Student: The target is a CopG family transcriptional regulator from Nostocaceae.

Target sequence: MQSKFFVSVKEKEKIFCTELVKHGVKYETAIKAARILASGQPDELLTVDEIIIVKEACEKWSVQKKRIKRLKSLIEDLA

Starting minibinder: SKKNMSVRELAALMEKTLEARSDFQEAYDKLKKIYDGRPYKSDEMIRAVKNLKEVVKIMGKPNPSKKEVELAFNLIDKTIDDLEIVVAAQ

The predicted pose of the binder on its target:
């Protein structure tokens, strides 16, 4: 793949799901959230339950990103 | 920062972060270089290098198990704790 414009929705779902799982999101939740994220639908077309699923998964993902950022900051302080 | 991101904004953010290099491999390489260059190595520093190496191994797998991911996050926390001690002592 030379460009993201050629990545299918199904491939995007897999990539997002893997990212969420690697950041501690449960597999069942990661699948549902990844499908919604990859769909490209605006929030107005999503149900309340779909928005909750995505936001819960992404909150967990964001927490783990902050921990990784903290780790990198500590390593920089040692350099 | 922005705690009330839309689902569309979250998707765009995740796409952007996936284009970056592996955060763990880069972090380990830097820590290992520092470790190798220091003549004096505390127990915390030794443990941090060992634990971060294991994190890189787990997170480099295409499909790590749930148990492996849980272990990796535990090791990340232990690495942070150890490095906080090393930084405070310098």
């Amino acid at each position: 793949m030379q460009s993201k414009f050629f990545v299918s929705v199904k491939e995007k779902e897999k990539i997002f799901c893997t990212e969420l799982v690697k950041h501690g999101v449960k597999y069942e939740t990661a699948i549902k959230a990844a499908r919604i994220l990859a769909s490209g639908q605006p929030d107005e077309l999503l149900t309340v339950d779909e928005i909750i699923i995505v936001k819960e998964a992404c909150e967990k993902w964001s927490v783990q990103k902050k921990r990784i950022k903290r780790l990198k900051s500590l390593i920089e302080d040692l350099a | 920062s922005k705690k009330n991101m839309s689902v569309r904004e979250l998707a765009a953010l995740m796409e952007k972060t996936l284009e970056a290099r592996s955060d763990f491999q880069e972090a380990y390489d830097k820590l290992k270089k520092i470790y190798d260059g220091r003549p004096y190595k505390s127990d915390e520093m030794i443990r941090a290098v060992k634990n971060l190496k294991e994190v890189v191994k787990i997170m480099g797998k295409p499909n790590p198990s749930k148990k492996e991911v849980e272990l990796a996050f535990n090791l990340i926390d232990k690495t942070i704790d150890d490095l906080e001690i090393v930084v405070a002592a310098q």

All structures and outcomes here are computed predictions about the interface, not measurements.

What does K2I do? The binder's K2, in a loop, has no steady target contact.

Tutor: Predicted binding is about the same, so the starting sequence remains the working design. I2 rests against target C58, E59 and S62, but extra contact need not bring a gain.

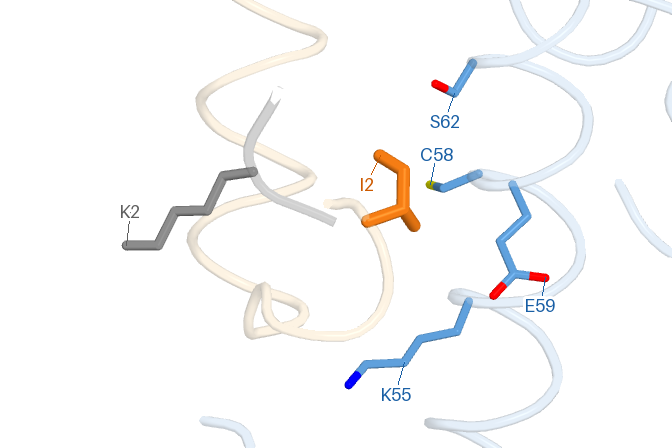
K2I near target K55, C58, E59 and S62, with the old binder overlaid on the new pose, the old side chain gray, the new orange and target residues blue. Only one of the repeated predictions is pictured each time, with dashes for its possible hydrogen bonds; some don't hold up in repeat predictions, and the text doesn't count them.

Student: And K66E, in helix 4? That lysine also lacks a steady partner.

Tutor: This mutant is expected to be a stronger binder and becomes the working design. E66 hydrogen-bonds to the backbone of target Y27. A carboxylate can accept a bond from a backbone NH, which lysine's amine cannot, and that probably helps.

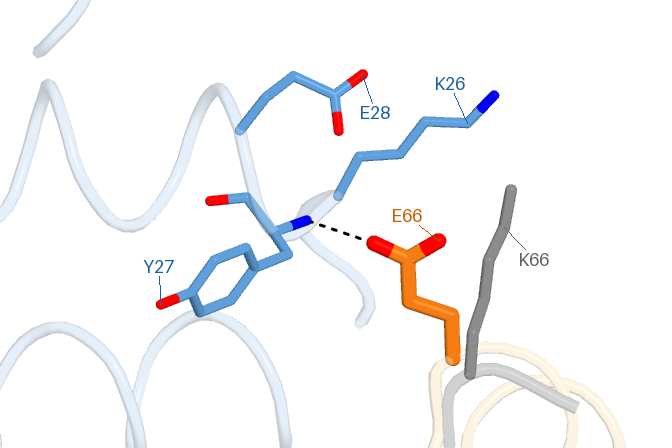
K66E beside target K26, Y27 and E28.

Student: E26D shortens a helix 2 residue that forms a salt bridge with target K72. What happens?

Tutor: Expected binding holds level, and E26 stays. The shorter aspartate loses the bridge, suggesting that this pairing contributes little.

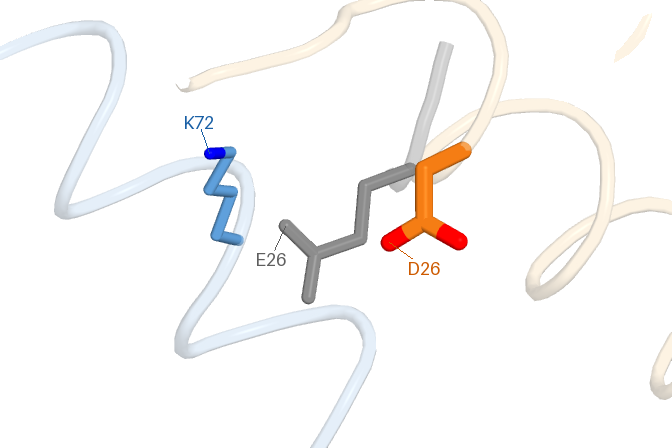
E26D with target K72.

Student: What about L52A, in helix 3? The leucine only grazes target L71 and I75.

Tutor: The mutant should bind comparably, by prediction, and is not kept. Alanine loses those contacts, which seem marginal.

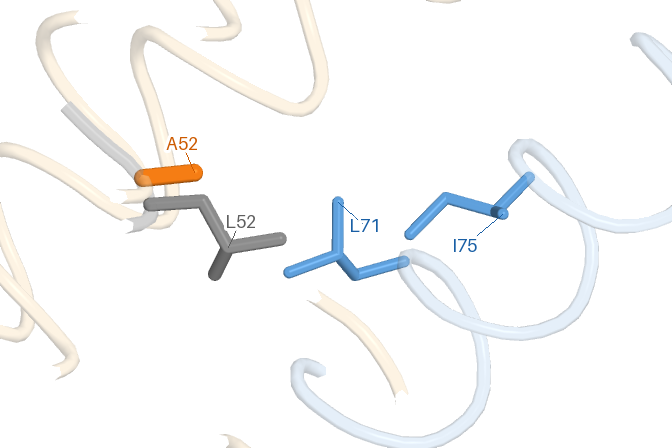
L52A near target L71 and I75.

Student: In E19P/M59Y/E84G, the binder's loop residue E19 brushes target K4, M59 in helix 3 contacts target K22, and E84 in helix 4 bridges to target R70 and touches L74. The result?

Tutor: No real change is predicted, so none is kept. P19 has no steady contact, Y59 lies against target K22 and bonds to its backbone, and G84 loses the bridge. The effects may be small or may cancel.

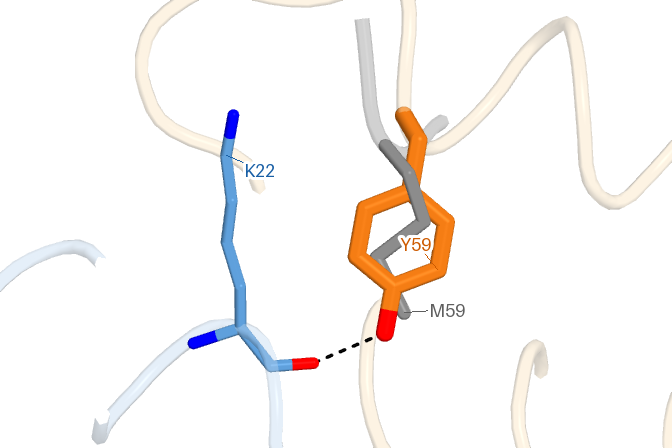
M59Y with target K22.

Student: How does E15A fare? In helix 1, E15 pairs with target K12 and leans on F16.

Tutor: Modelled binding is similar, and E15 stays. Alanine touches target F5 and F16, so nonpolar contact may offset the lost salt bridge.

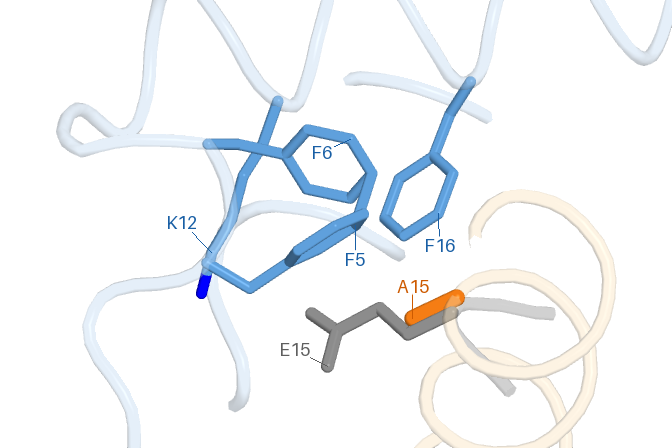
E15A among target F5, F6, K12 and F16.

Student: And K3D/I34V/F73N? Loop residue K3 has no steady partner, I34 in helix 2 touches target L78 and A79, and F73 in helix 4 touches target H23 and Q64.

Tutor: It is expected to bind about as well, and is set aside. D3 sits near the like-charged target E59, V34 keeps both contacts, and N73 hydrogen-bonds to target Q64 and, through its backbone, R67. Polar bonds may compensate for the missing ring.

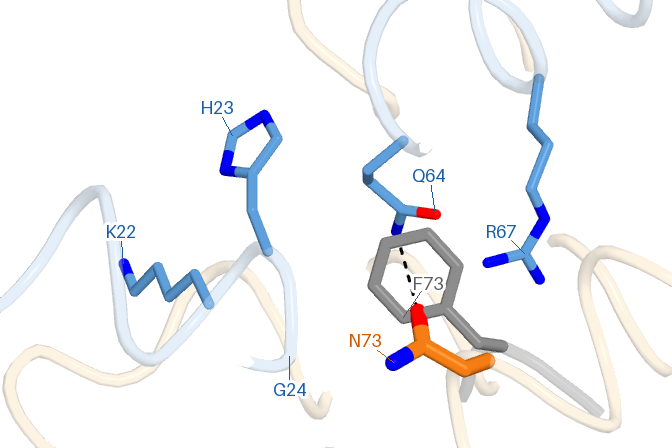
F73N with target K22, H23, G24, Q64 and R67.

Student: K3Q/E84R changes that free lysine and the glutamate paired with target R70. What follows?

Tutor: Predicted strength hardly moves, and neither is kept. Q3's backbone bonds to target K55. R84 still touches target L74 but puts a positive charge near R70, hinting that the bridge is dispensable.

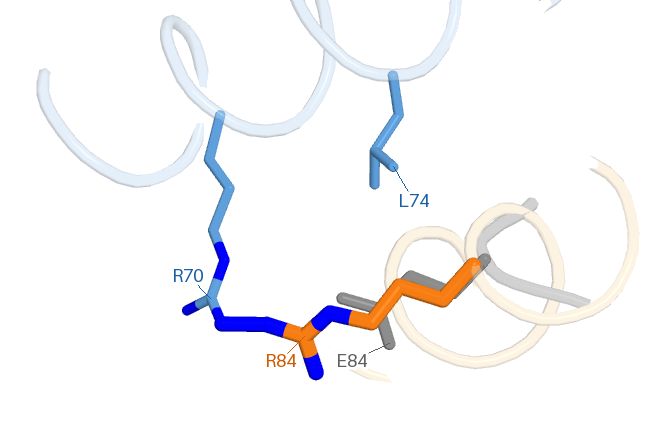
E84R beside target R70 and L74.

Student: What of E84W/Q90K? Besides that same glutamate, it changes the binder's terminal Q90, which bonds to target D77's backbone and touches L78.

Tutor: An equivalent binder is expected, so the working design stands. W84 retains contact with target L74 and K90 retains the backbone bond, while the lost contacts apparently matter little.

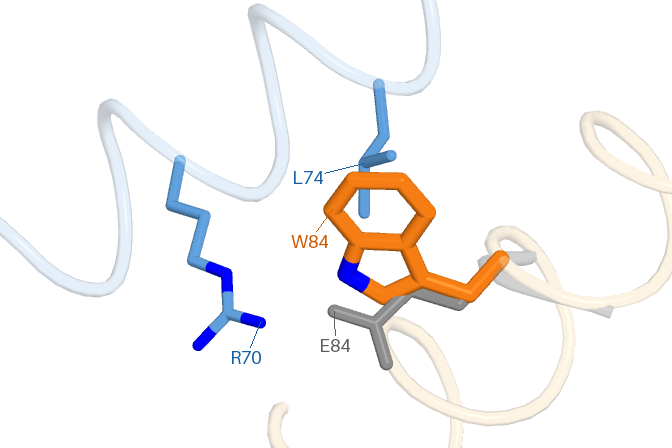
E84W beside target R70 and L74.

Student: And L83F, where the helix 4 leucine meets target L74 and I75?

Tutor: Computed binding is much the same, and L83 stays. Phenylalanine also reaches target L71 and L78, but the binder's L31 loses target I75. The ring may redistribute packing more than improve it.

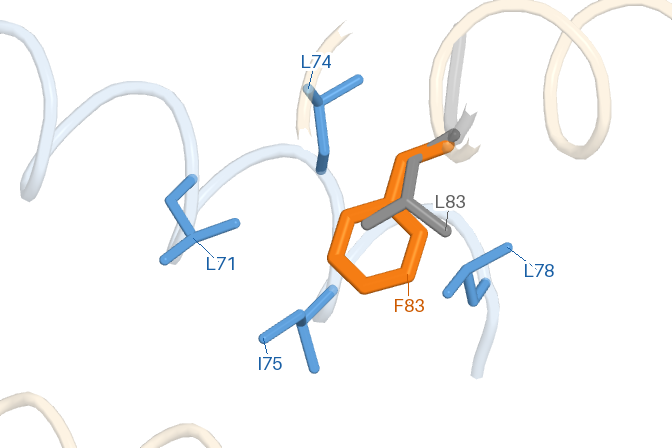
L83F among target L71, L74, I75 and L78.

Student: How about L13Y/E84T? L13 in helix 1 lies against target W61, and E84 contacts target R70 and L74.

Tutor: The prediction is again level, and neither carries forward. Y13 still meets target W61, seemingly doing leucine's job, while T84 only skims R70 and L74.

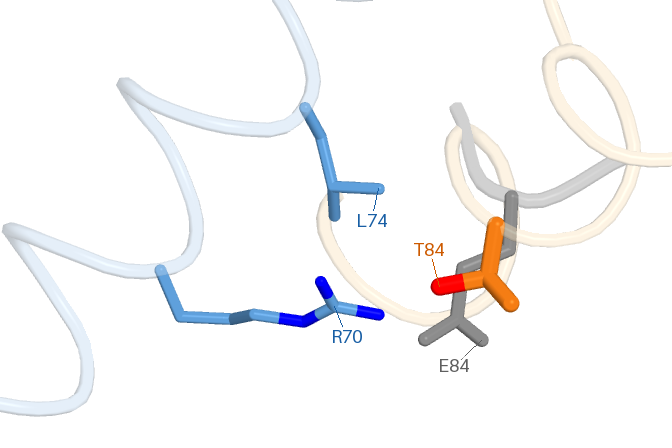
E84T beside target R70 and L74.

Student: What does K2I/F73W do? Here K2 brushes target E59 and S62, and F73 touches target H23 and Q64.

Tutor: A much stronger binder is expected, and both mutations enter the working design. I2 contacts target C58, E59 and S62. W73 lies against target H23, Q64 and R67 and hydrogen-bonds to K22's backbone. Tryptophan offers a broader ring and an NH donor that phenylalanine lacks. Since K2I alone was neutral earlier, W73 is the likelier cause, though the two may cooperate.

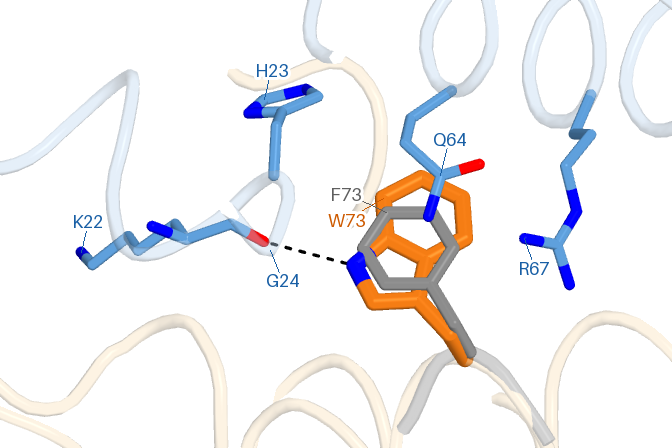
F73W with target K22, H23, G24, Q64 and R67.

Student: And L18S/E19N/R21A, around the start of helix 2? L18 touches target I15, F16 and E19, while the binder's own E19 and R21 have no steady partners.

Tutor: Binding is predicted to be stronger, so all three are kept. S18's backbone bonds to target K65, N19 touches target E19, and A21 grazes target K22. The binder's A20 also gains a backbone bond to target E19. The loop may settle more favorably, but no single mutation can take the credit.

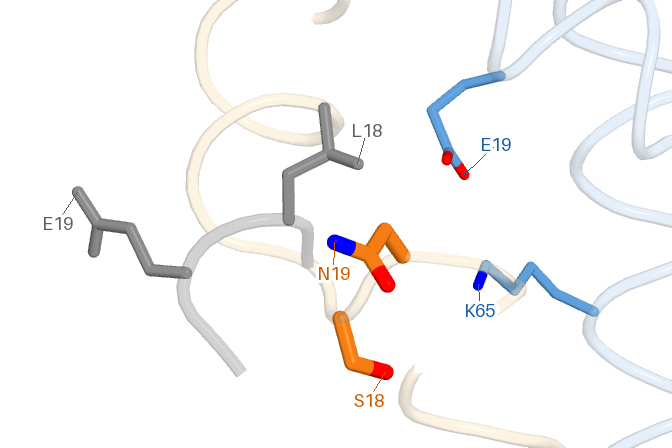
L18S/E19N near target E19 and K65, with the old binder overlaid on the new pose.

Student: What about L31M, in helix 2, where leucine touches target I75?

Tutor: Expected strength is essentially unchanged, and L31 stays. Methionine reaches target L78 too, but either nonpolar side chain seems adequate.

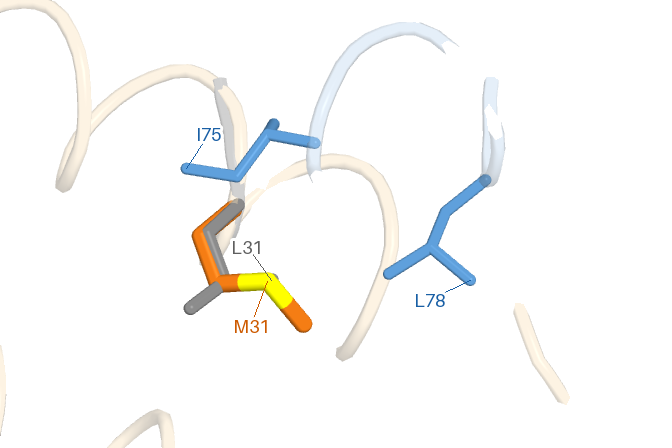
L31M with target I75 and L78.

Student: In helix 4, D77 bridges to target R67, and I80 touches target L71 and L74. How does D77G/I80W fare?

Tutor: It is predicted to match the working design and is not adopted. W80 adds contact with target R70, but the salt bridges from binder positions 77 and 84 disappear, perhaps an even trade.

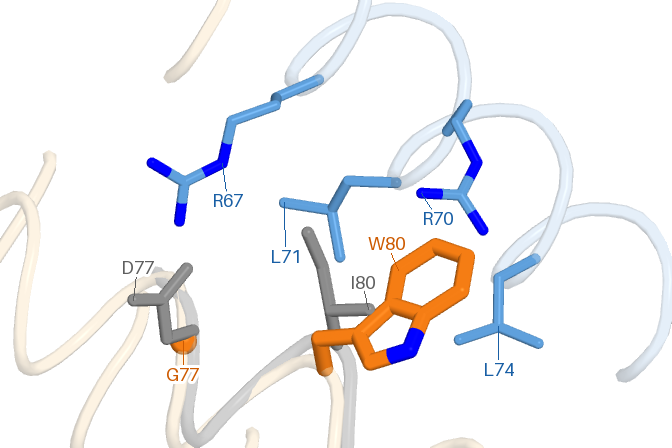
D77G/I80W near target R67, R70, L71 and L74.

Student: And V7R? In helix 1, V7 nestles among target L37, D43, L46 and V54, its backbone bonded to D43.

Tutor: Little difference is expected, so V7 stays. Arginine keeps that bond, touches target I36 and L37, and bonds to the backbones of L37 and S39, possibly making up for lost packing.

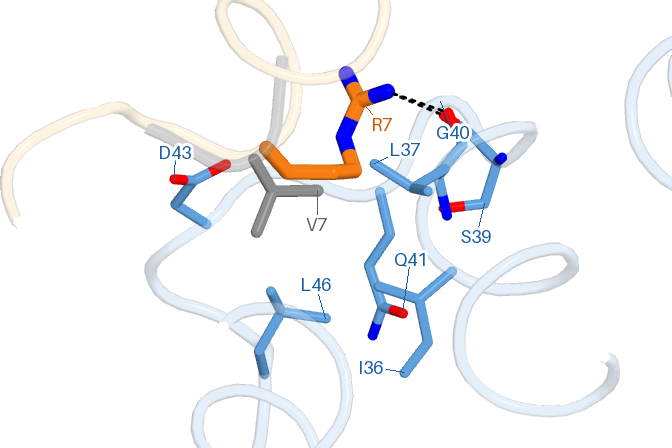
V7R among target I36, L37, S39, D43 and L46.

Student: What happens with A27M/W73Q? A27 in helix 2 grazes target L71, K72 and I75. W73 bonds to target K22's backbone and touches H23, Q64, R67 and I68.

Tutor: This mutant is expected to be a weaker binder and is dropped. M27 makes fuller contact with alanine's neighbors, while Q73 bonds to target H23's backbone and rests only against Q64. Losing the broad indole is the likely cost, although neither mutation is tested alone.

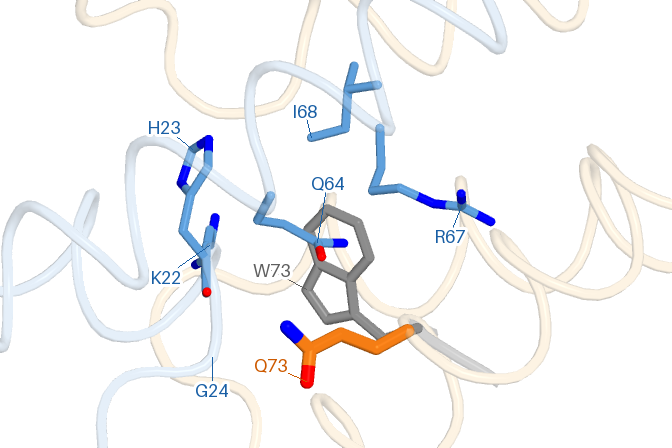
W73Q with target K22, H23, G24, Q64, R67 and I68.

Student: And L52K, at the helix 3 leucine that skims target L71 and I75?

Tutor: Predicted binding stays about level, and L52 remains. Lysine touches target L71, probably through its hydrocarbon stem. As with alanine, the position looks tolerant.

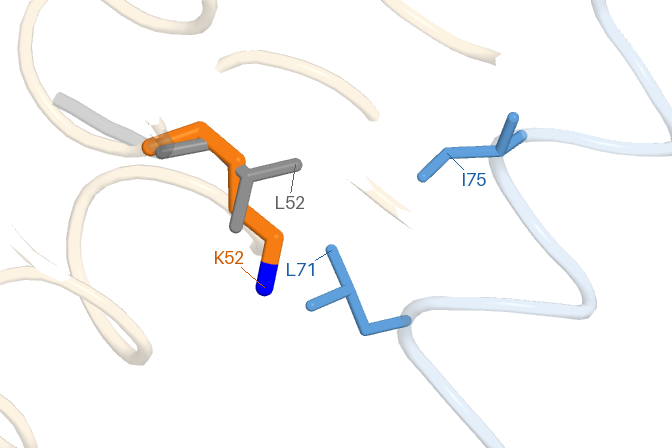
L52K near target L71 and I75.

Student: Which design comes out best overall?

Tutor: The one carrying K2I/L18S/E19N/R21A/K66E/F73W, which is expected to be a much stronger binder than the start and has a confidently predicted interface.

Final sequence: SIKNMSVRELAALMEKTSNAASDFQEAYDKLKKIYDGRPYKSDEMIRAVKNLKEVVKIMGKPNPSEKEVELAWNLIDKTIDDLEIVVAAQ

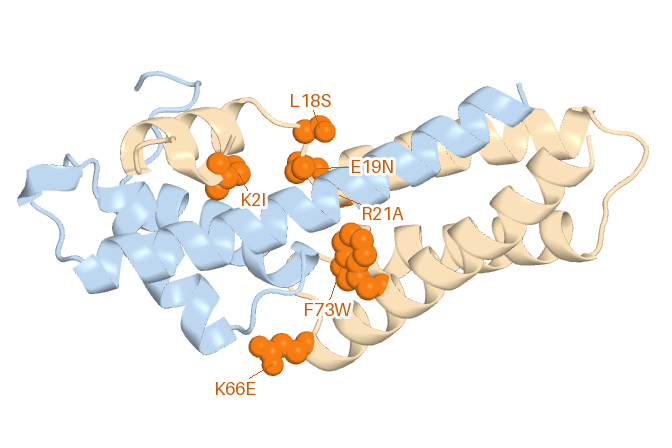
The final complex, with the target pale blue, the binder pale orange and side chains that differ from the start as orange spheres.

Student: So what does this target want from a binder?

Tutor: The predictions favor tryptophan at binder position 73, combining broad packing with a bond to target K22's backbone, and glutamate at 66 to meet target Y27's backbone. They also favor S18, N19 and A21 as a set. I2 accompanies W73 but shows no benefit alone.

Nonpolar side chains supply much of the remaining modelled interface. Binder V7, L10, A11, L13 and M14 cover a surface including target F16, L37, C58 and W61. Binder F24, L31, I34, I80, L83 and V87 line the target helix from I68 to L78.

Enlarging residues at 13, 80 or 83 brings no predicted gain in these mutants, and the salt bridges from binder positions 15, 26 and 84 look individually optional. The change to avoid is giving up W73, since the mutant pairing its loss with A27M is expected to bind more weakly.